# Minibinder mutations against an AbrB family transcriptional regulator

The target is an AbrB family transcriptional regulator from Desulfurococcales.

Target sequence: MLRRREVKVREVVGRKVVNKKEYRYTYYTLPLNIYIPKHVVEKYDKDYVLEINTETGEIRAFPKKLKENVPQVEATQ

Starting binder sequence: GPNRIILIVEVPEDENGRLPRVRKLRVSSKDGVRRVEMRREARDGILTVTIDIYTSVPFREELIDDLNVDLVIQ

Predicted complex (target, then binder):
């Protein structure tokens, strides 16, 4: 059974110490702790789609806006 | 189903047409992970990262909640 849900990319602040200097980095994560590049958030916002096939164990994650220009049933139905 | 979870993550290229890279992958589960395989595919300006996670027990939807994935794409 294919299940679809929209998820919000979360902002997480990370810290790293190199040569006694602290550096702070902003990361963007999905459920399952998947870190995506910030350019994706800048262009496509924080909206991702998770498609979960509960029969096969397949989980597909993609930006919502990446797929919005494809002719599809949801557009008018 | 099989003793496998397939994680497929799509990440578009940046403004300069550059594709990000996988920087880190770590997978664990309290029920055990036997093997992890990763492949990358670039097509039409989209990086697709596919991770096959072979589990010690048959797939059930509840395994997703117990799965710890640390995947970094930059």
């Amino acid at each position: 059974m294919l299940r679809r849900r929209e998820v919000k990319v979360r902002e997480v602040v990370g810290r790293k110490v190199v040569n006694k200097k602290e550096y702070r980095y902003t990361y963007y994560t999905l459920p399952l702790n998947i870190y995506i590049p910030k350019h994706v958030v800048e262009k496509y916002d924080k909206d991702y789609v998770l498609e979960i096939n509960t029969e096969t164990g397949e989980i597909r994650a993609f930006p919502k806006k990446l797929k919005e220009n494809v002719p599809q049933v949801e557009a008018t139905q | 189903g099989p003793n496998r979870i397939i994680l497929i993550v799509e990440v578009p290229e940046d403004e300069n047409g550059r594709l990000p890279r996988v920087r880190k992958l770590r997978v664990s589960s309290k029920d055990g992970v036997r093997r992890v395989e990763m492949r990358r595919e670039a097509r039409d300006g989209i990086l697709t990262v596919t991770i096959d996670i072979y589990t010690s027990v048959p797939f059930r939807e509840e395994l997703i909640d117990d799965l710890n994935v640390d995947l970094v794409i930059q």

All structures and effects described here come from comparing computed predictions, and none is measured.

## Trial 1: I8→M

In the starting binder, which serves as the first template, I8 of strand 1 forms backbone hydrogen bonds with target I59 and A61 and rests against target R60. Once I8→M is introduced, the predicted interaction stays about the same, and the template is kept. The model cannot place this variant reliably, so the contacts of M8 are unknown.

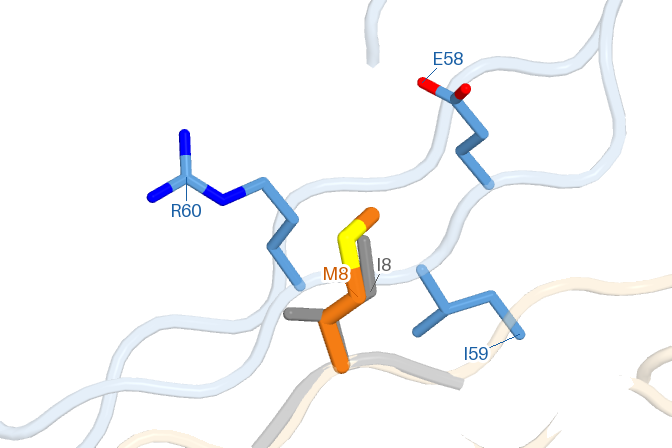
I8→M beside target E58, I59 and R60, with the old side chain gray, the new one orange and target residues blue. These views use one predicted model apiece and draw its polar contacts as dashes; the text goes by what most predictions agree on, which may be fewer bonds.

## Trial 2: E13→F

Binder loop residue E13 only grazes target H39. The sequence containing E13→F is predicted to bind with roughly unchanged tightness and is not adopted. The F13 backbone hydrogen-bonds to target H39, while binder P20 loses contact with target P37, so gain and loss may cancel.

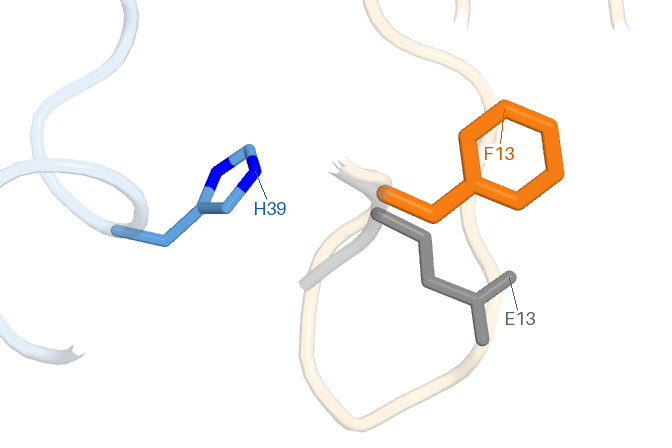
E13→F with target H39.

## Trial 3: V69→Q

V69, in the loop before binder strand 5, lies against target L32. V69→Q yields a binder that is predicted to grip the target far more firmly, and it becomes the template.

The Q69 side chain hydrogen-bonds to the backbone of target L32, its own backbone bonds to target N33, and binder I64 now also reaches target L32. Removing the β-branched valine may free the loop to settle where it can make these bonds.

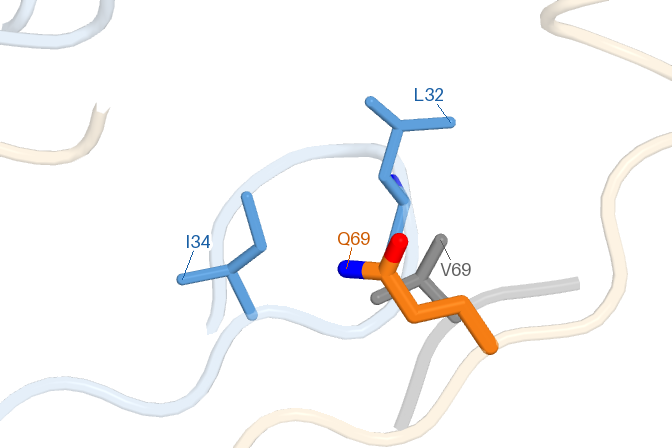
V69→Q with target L32 and I34.

## Trial 4: Q74→K

Q74, the binder's C-terminal residue, has only a glancing contact with target P37. Carrying Q74→K, the binder is expected to be weaker than the template, so glutamine stays. K74 makes the same faint contact, while binder P20 comes away from target H39. That loss may matter, though its link to the added positive charge is unclear.

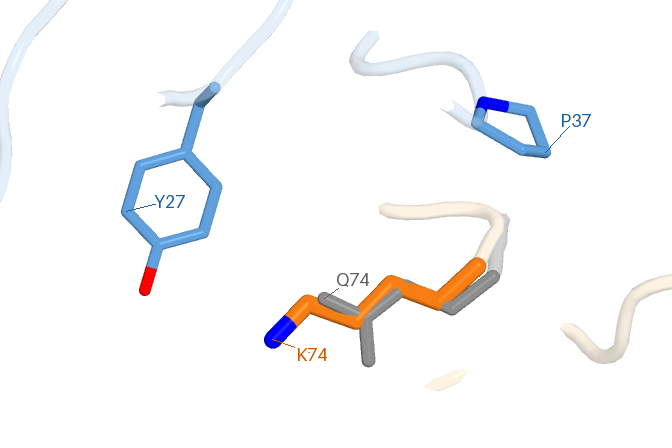
Q74→K with target Y27 and P37.

## Trial 5: E13→Y

Tyrosine replaces binder E13, which still just brushes target H39. The binder bearing E13→Y is modelled as engaging the target far less tightly than the template does, and is dropped.

Y13 touches target H39 only lightly, and binder D14 and P20 both stop packing against that histidine. The looser loop may outweigh new contacts from binder I5 to target I59 and from binder D70 to target N33. Ring size alone is an unlikely cause, since the earlier template tolerates phenylalanine.

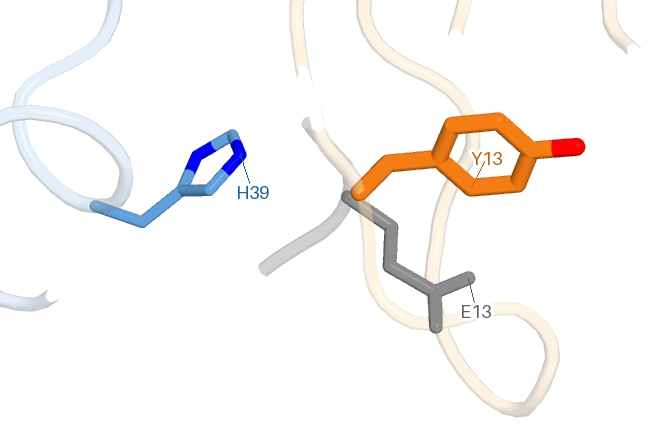
E13→Y with target H39.

## Trial 6: I51→V and L63→M

Neither I51 in binder strand 4 nor L63 in the binder's helix keeps contact with the target. Once I51→V and L63→M are introduced, the computed interaction strengthens, and both enter the template. The new residues also lack lasting target contacts, so the interface does not explain the gain. A change in the binder's own packing is possible, and neither mutation can be credited alone.

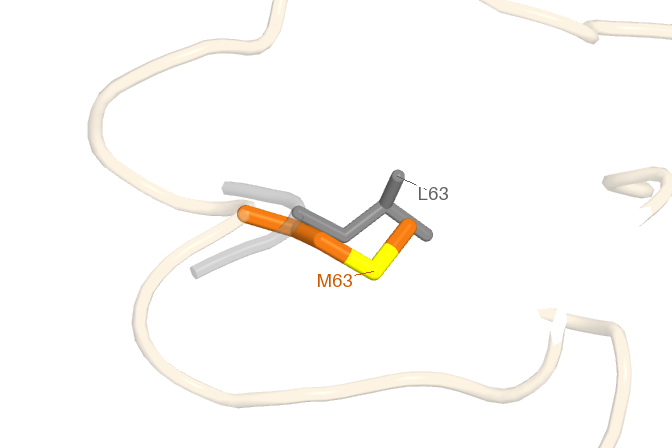
L63→M, with no target residue near enough to draw.

## Trial 7: P2→V and V72→Y

P2, near the binder's N-terminus, rests on target T56, and V72 in binder strand 5 rests on target Y35. The sequence containing P2→V and V72→Y is predicted to bind more loosely, and neither is kept. Y72 touches target Y27 as well as Y35, but V2 has no stable target contact. The N-terminal loss may dominate, although this pair cannot separate the two effects.

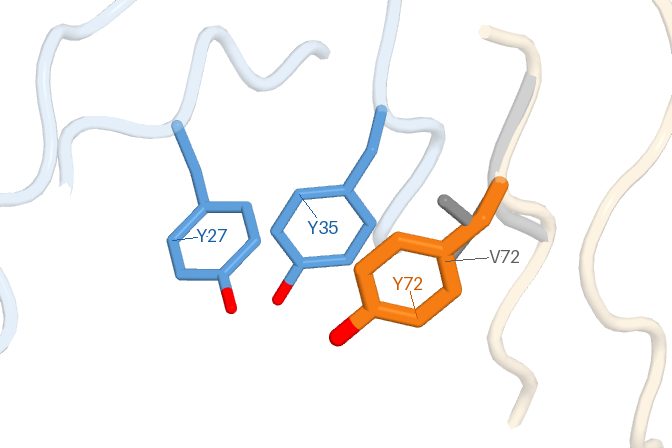
V72→Y with target Y27 and Y35.

## Trial 8: I73→Q

I73 in binder strand 5 pairs its backbone with target Y35 and sits against target P37. I73→Q yields a binder whose modelled grip is far less firm than the template's, so isoleucine remains.

Q73 holds neither contact, and the pose shifts. Binder R21 now pairs with target Y35, binder R18 meets target P37, and binder E10 loses target Y48 and F62. A nonpolar side chain against the target's proline probably helps pin the end of the strand.

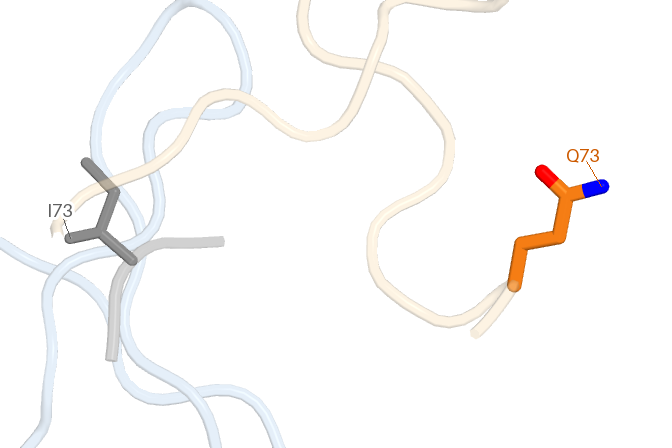
I73→Q, with the old binder laid onto the new pose and no target residue near enough to draw.

## Trial 9: L71→A

L71, also in binder strand 5, makes backbone hydrogen bonds with target N33 and Y35 and packs against target I34. Carrying L71→A, the binder is expected to be much weaker, and the template stands.

A71 retains only the pairing with target Y35, and binder Q69 loses its hold on target L32 and N33. A methyl group is probably too short to reach target I34 and support the neighboring loop.

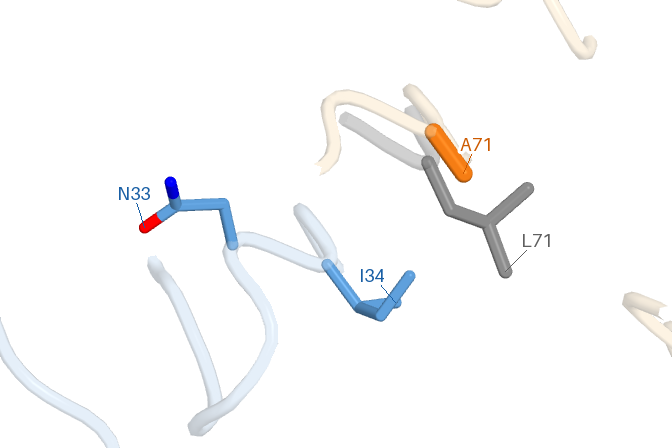
L71→A with target N33 and I34.

## Trial 10: E13→Y and S56→D

Both positions lie in binder loops, where E13 skims target H39 and S56 has no regular target partner. The binder bearing E13→Y and S56→D is predicted to engage the target about as tightly as the template, which is retained.

Neither new residue holds a target contact, and elsewhere contacts are both gained and lost. These changes do not explain why tyrosine fares differently than in trial 5. Either S56→D or the updated template could be responsible.

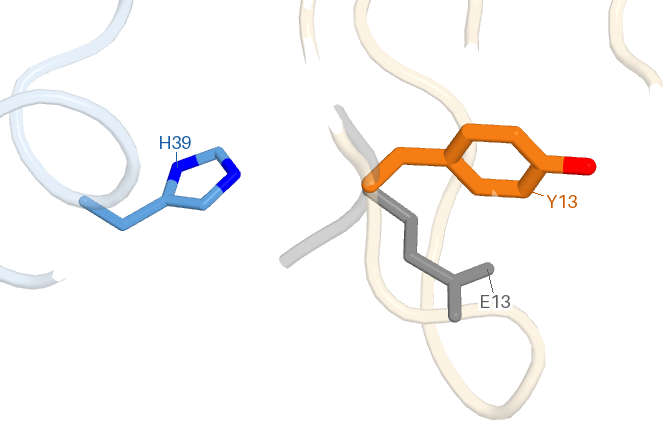
E13→Y beside target H39.

## Trial 11: E15→Y

Binder loop residue E15 makes no persistent contact with the target. Once E15→Y is introduced, the predicted interaction weakens sharply, and the mutation is discarded.

Y15 lies against target E42 and K43 and hydrogen-bonds to their backbones. However, binder E10 loses its bond to target Y48, and binder E61 leaves target I52. Seating the ring at this new site may pull the rest of the binder out of position.

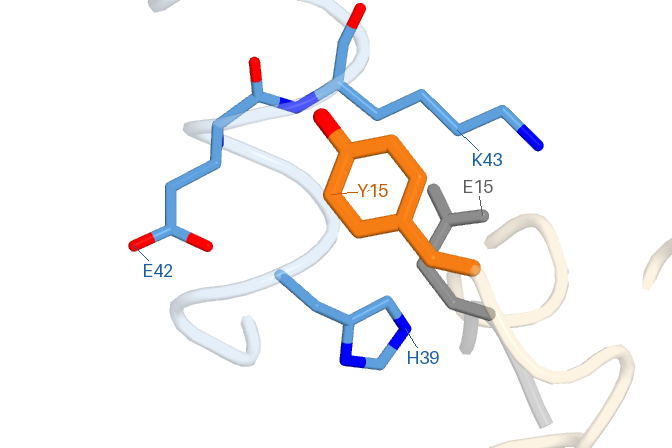
E15→Y with target H39, E42 and K43.

## Trial 12: P20→L

Binder loop residue P20 nestles against target P37 and H39. The sequence containing P20→L is computed to bind far more loosely, so proline is kept.

L20 touches the same target residues, but binder E10, V11 and P12 lose contacts with target Y48, P37 and H39, respectively. Proline's compact, rigid ring probably shapes the loop so that the end of strand 1 can lie against the target.

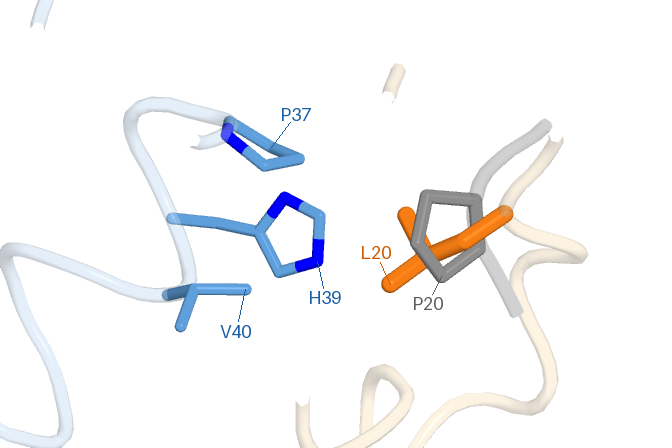
P20→L with target P37, H39 and V40.

## Trial 13: P20→D

A short, charged side chain replaces the same binder proline beside target P37 and H39. P20→D yields a binder that is expected to grip much less firmly than the template, and it is set aside.

D20 has no stable target contact, and binder E10 and V11 again lose contacts. Since both a nonpolar and a charged replacement disturb strand 1, the loss of proline's shape is the likely common cause.

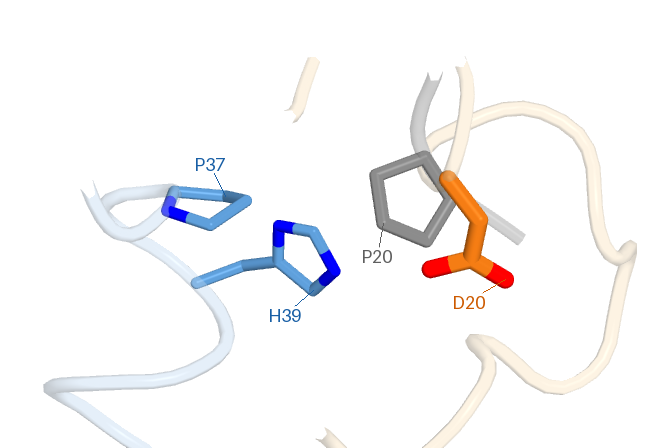
P20→D with target P37 and H39.

## Trial 14: P2→T and V72→H

In the template, P2 contacts target T56 and V72 contacts target Y35. Carrying P2→T and V72→H, the binder is predicted to be weaker, and neither mutation goes forward.

H72 stays on target Y35, while T2 only grazes target T56. Binder F59 and E61 also leave target I52, and binder Q69 stops packing against target L32. The cost cannot be assigned to either mutation alone.

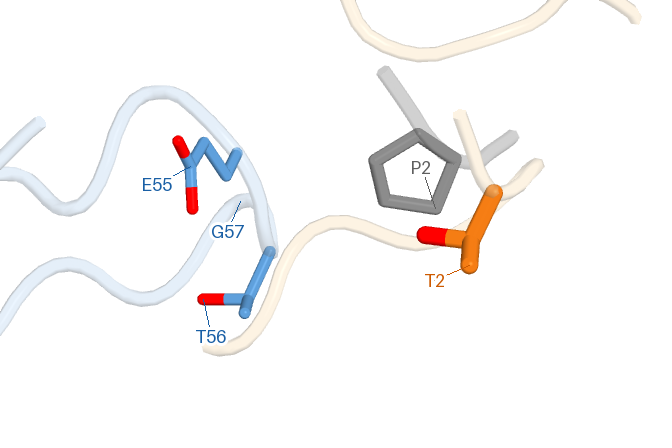
P2→T with target E55, T56 and G57.

## Trial 15: P2→V

Binder P2, which rests on target T56, is now mutated by itself. The binder bearing P2→V is modelled as engaging the target less tightly than the template does, and is not kept.

V2 scarcely reaches target T56, suggesting that proline's constrained ring holds the N-terminus against this target loop better than valine or threonine. P2→V could therefore account for the result of trial 7 without any harm from V72→Y.

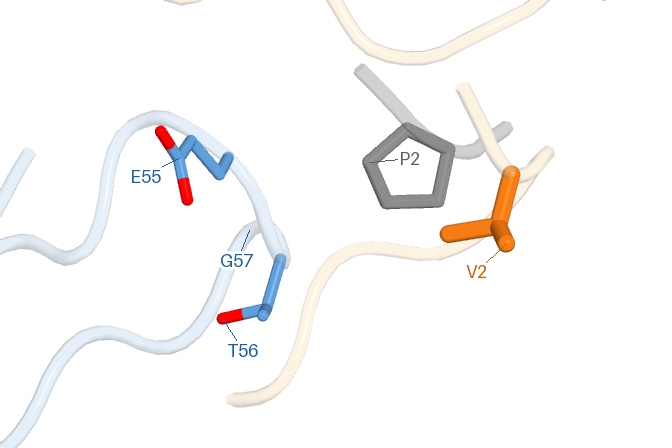
P2→V with target E55, T56 and G57.

## Trial 16: L71→Y

Binder L71 covers target I34 while pairing with target N33 and Y35. Once L71→Y is introduced, the computed interaction weakens, so leucine stays.

Like alanine, Y71 keeps the backbone pairing with target Y35 but loses target N33 and I34, and binder Q69 again detaches. With a smaller and a larger side chain losing the same contacts, the site appears to favor leucine's size and shape.

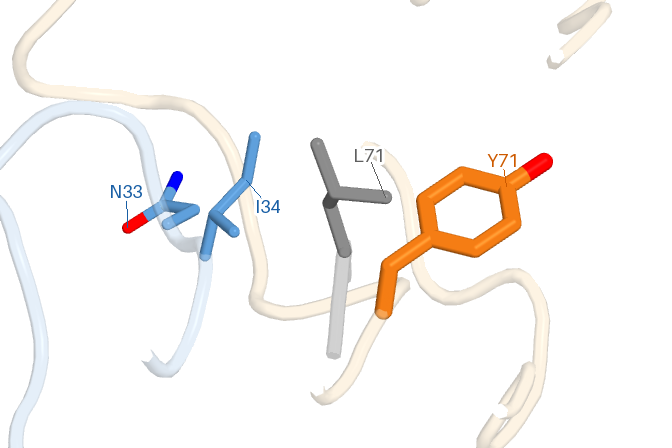
L71→Y with target N33 and I34.

## Trial 17: I46→F and F59→L

I46 in binder strand 4 touches target L66, and binder loop residue F59 spreads across target I52, T54, G57 and I59. The sequence containing I46→F and F59→L is predicted to bind far more loosely, and the template is unchanged.

The modelled pose is too uncertain to show new contacts. Phenylalanine might crowd binder position 46, or leucine might cover too little surface at binder position 59, but neither effect is isolated.

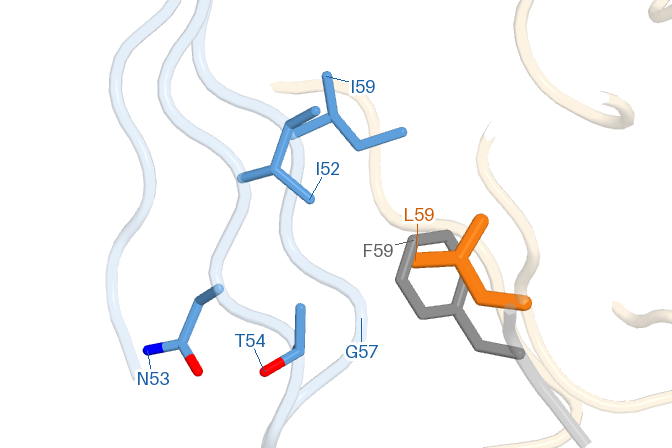
F59→L with target I52, N53, T54, G57 and I59.

## Trial 18: Q69→A

Binder Q69 lies against target L32 and forms hydrogen bonds with target L32 and N33. Q69→A yields a binder that is predicted to grip the target more firmly, and it becomes the template.

A69 pairs backbone to backbone with target L32. Binder E61 moves from target I52 to target R3 and T54, while binder F59 and I64 lose target I52 and L32, respectively. Glutamine's amide thus seems dispensable, and a small, unbranched residue may best allow the backbones to meet.

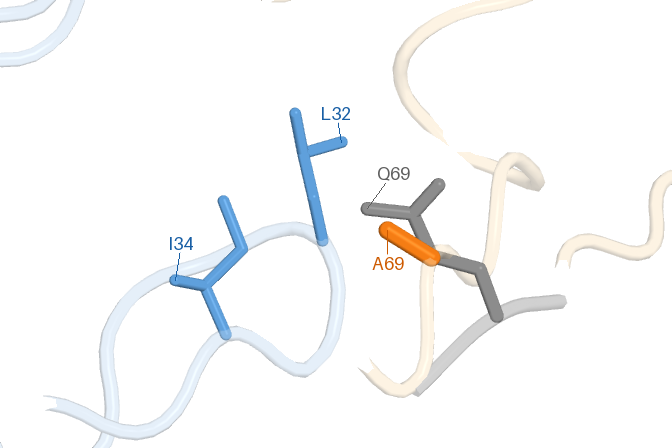
Q69→A with target L32 and I34.

## The design with I51→V, L63→M and V69→A

The best design overall carries these three mutations and is predicted to bind far more tightly than the starting binder, with a confidently modelled interface.

Final binder sequence: GPNRIILIVEVPEDENGRLPRVRKLRVSSKDGVRRVEMRREARDGILTVTVDIYTSVPFREEMIDDLNADLVIQ

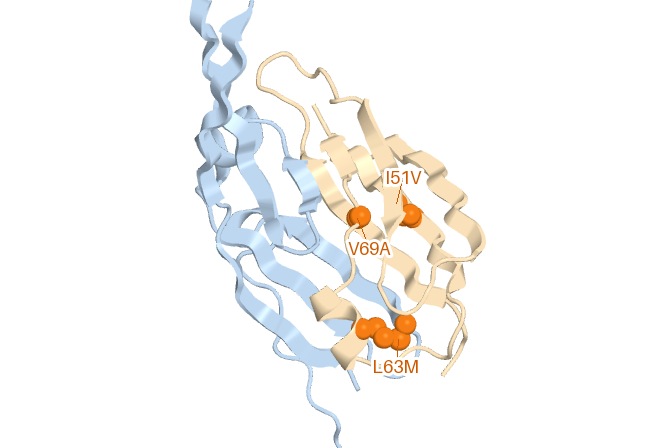
The final complex, with the target pale blue, the binder pale orange and the side chains that differ from the start as orange spheres.

## What this target wants from a binder

The predictions favor backbone pairing along two target strands, supported by nonpolar side chains. Binder I6, I8 and E10 pair along target G57 to A61, with binder I5, L7 and V9 covering target I59 and I34. Binder residues 69 to 73 pair along target L32 to Y35. Here the favored residues are a small alanine at 69, a medium-sized aliphatic leucine at 71 and a hydrophobic isoleucine at 73.

Around these strands, the predictions favor rigid prolines at binder positions 2 and 20. Binder P12, I46, F59 and I64 supply further nonpolar packing. Acidic binder residues form salt bridges, E10 with target R60 and K67, and E61 with target R3 and R5, though neither is tested by mutation. Binder V51 and M63 are favored as a pair, without steady target contact.

The predictions argue against valine at binder position 69, alanine or tyrosine at 71, glutamine at 73, lysine at 74, replacing P2 or P20, and combining I46→F with F59→L. Tyrosine is risky at binder position 13 and disfavored at 15, where added peripheral contacts come with the loss of established ones.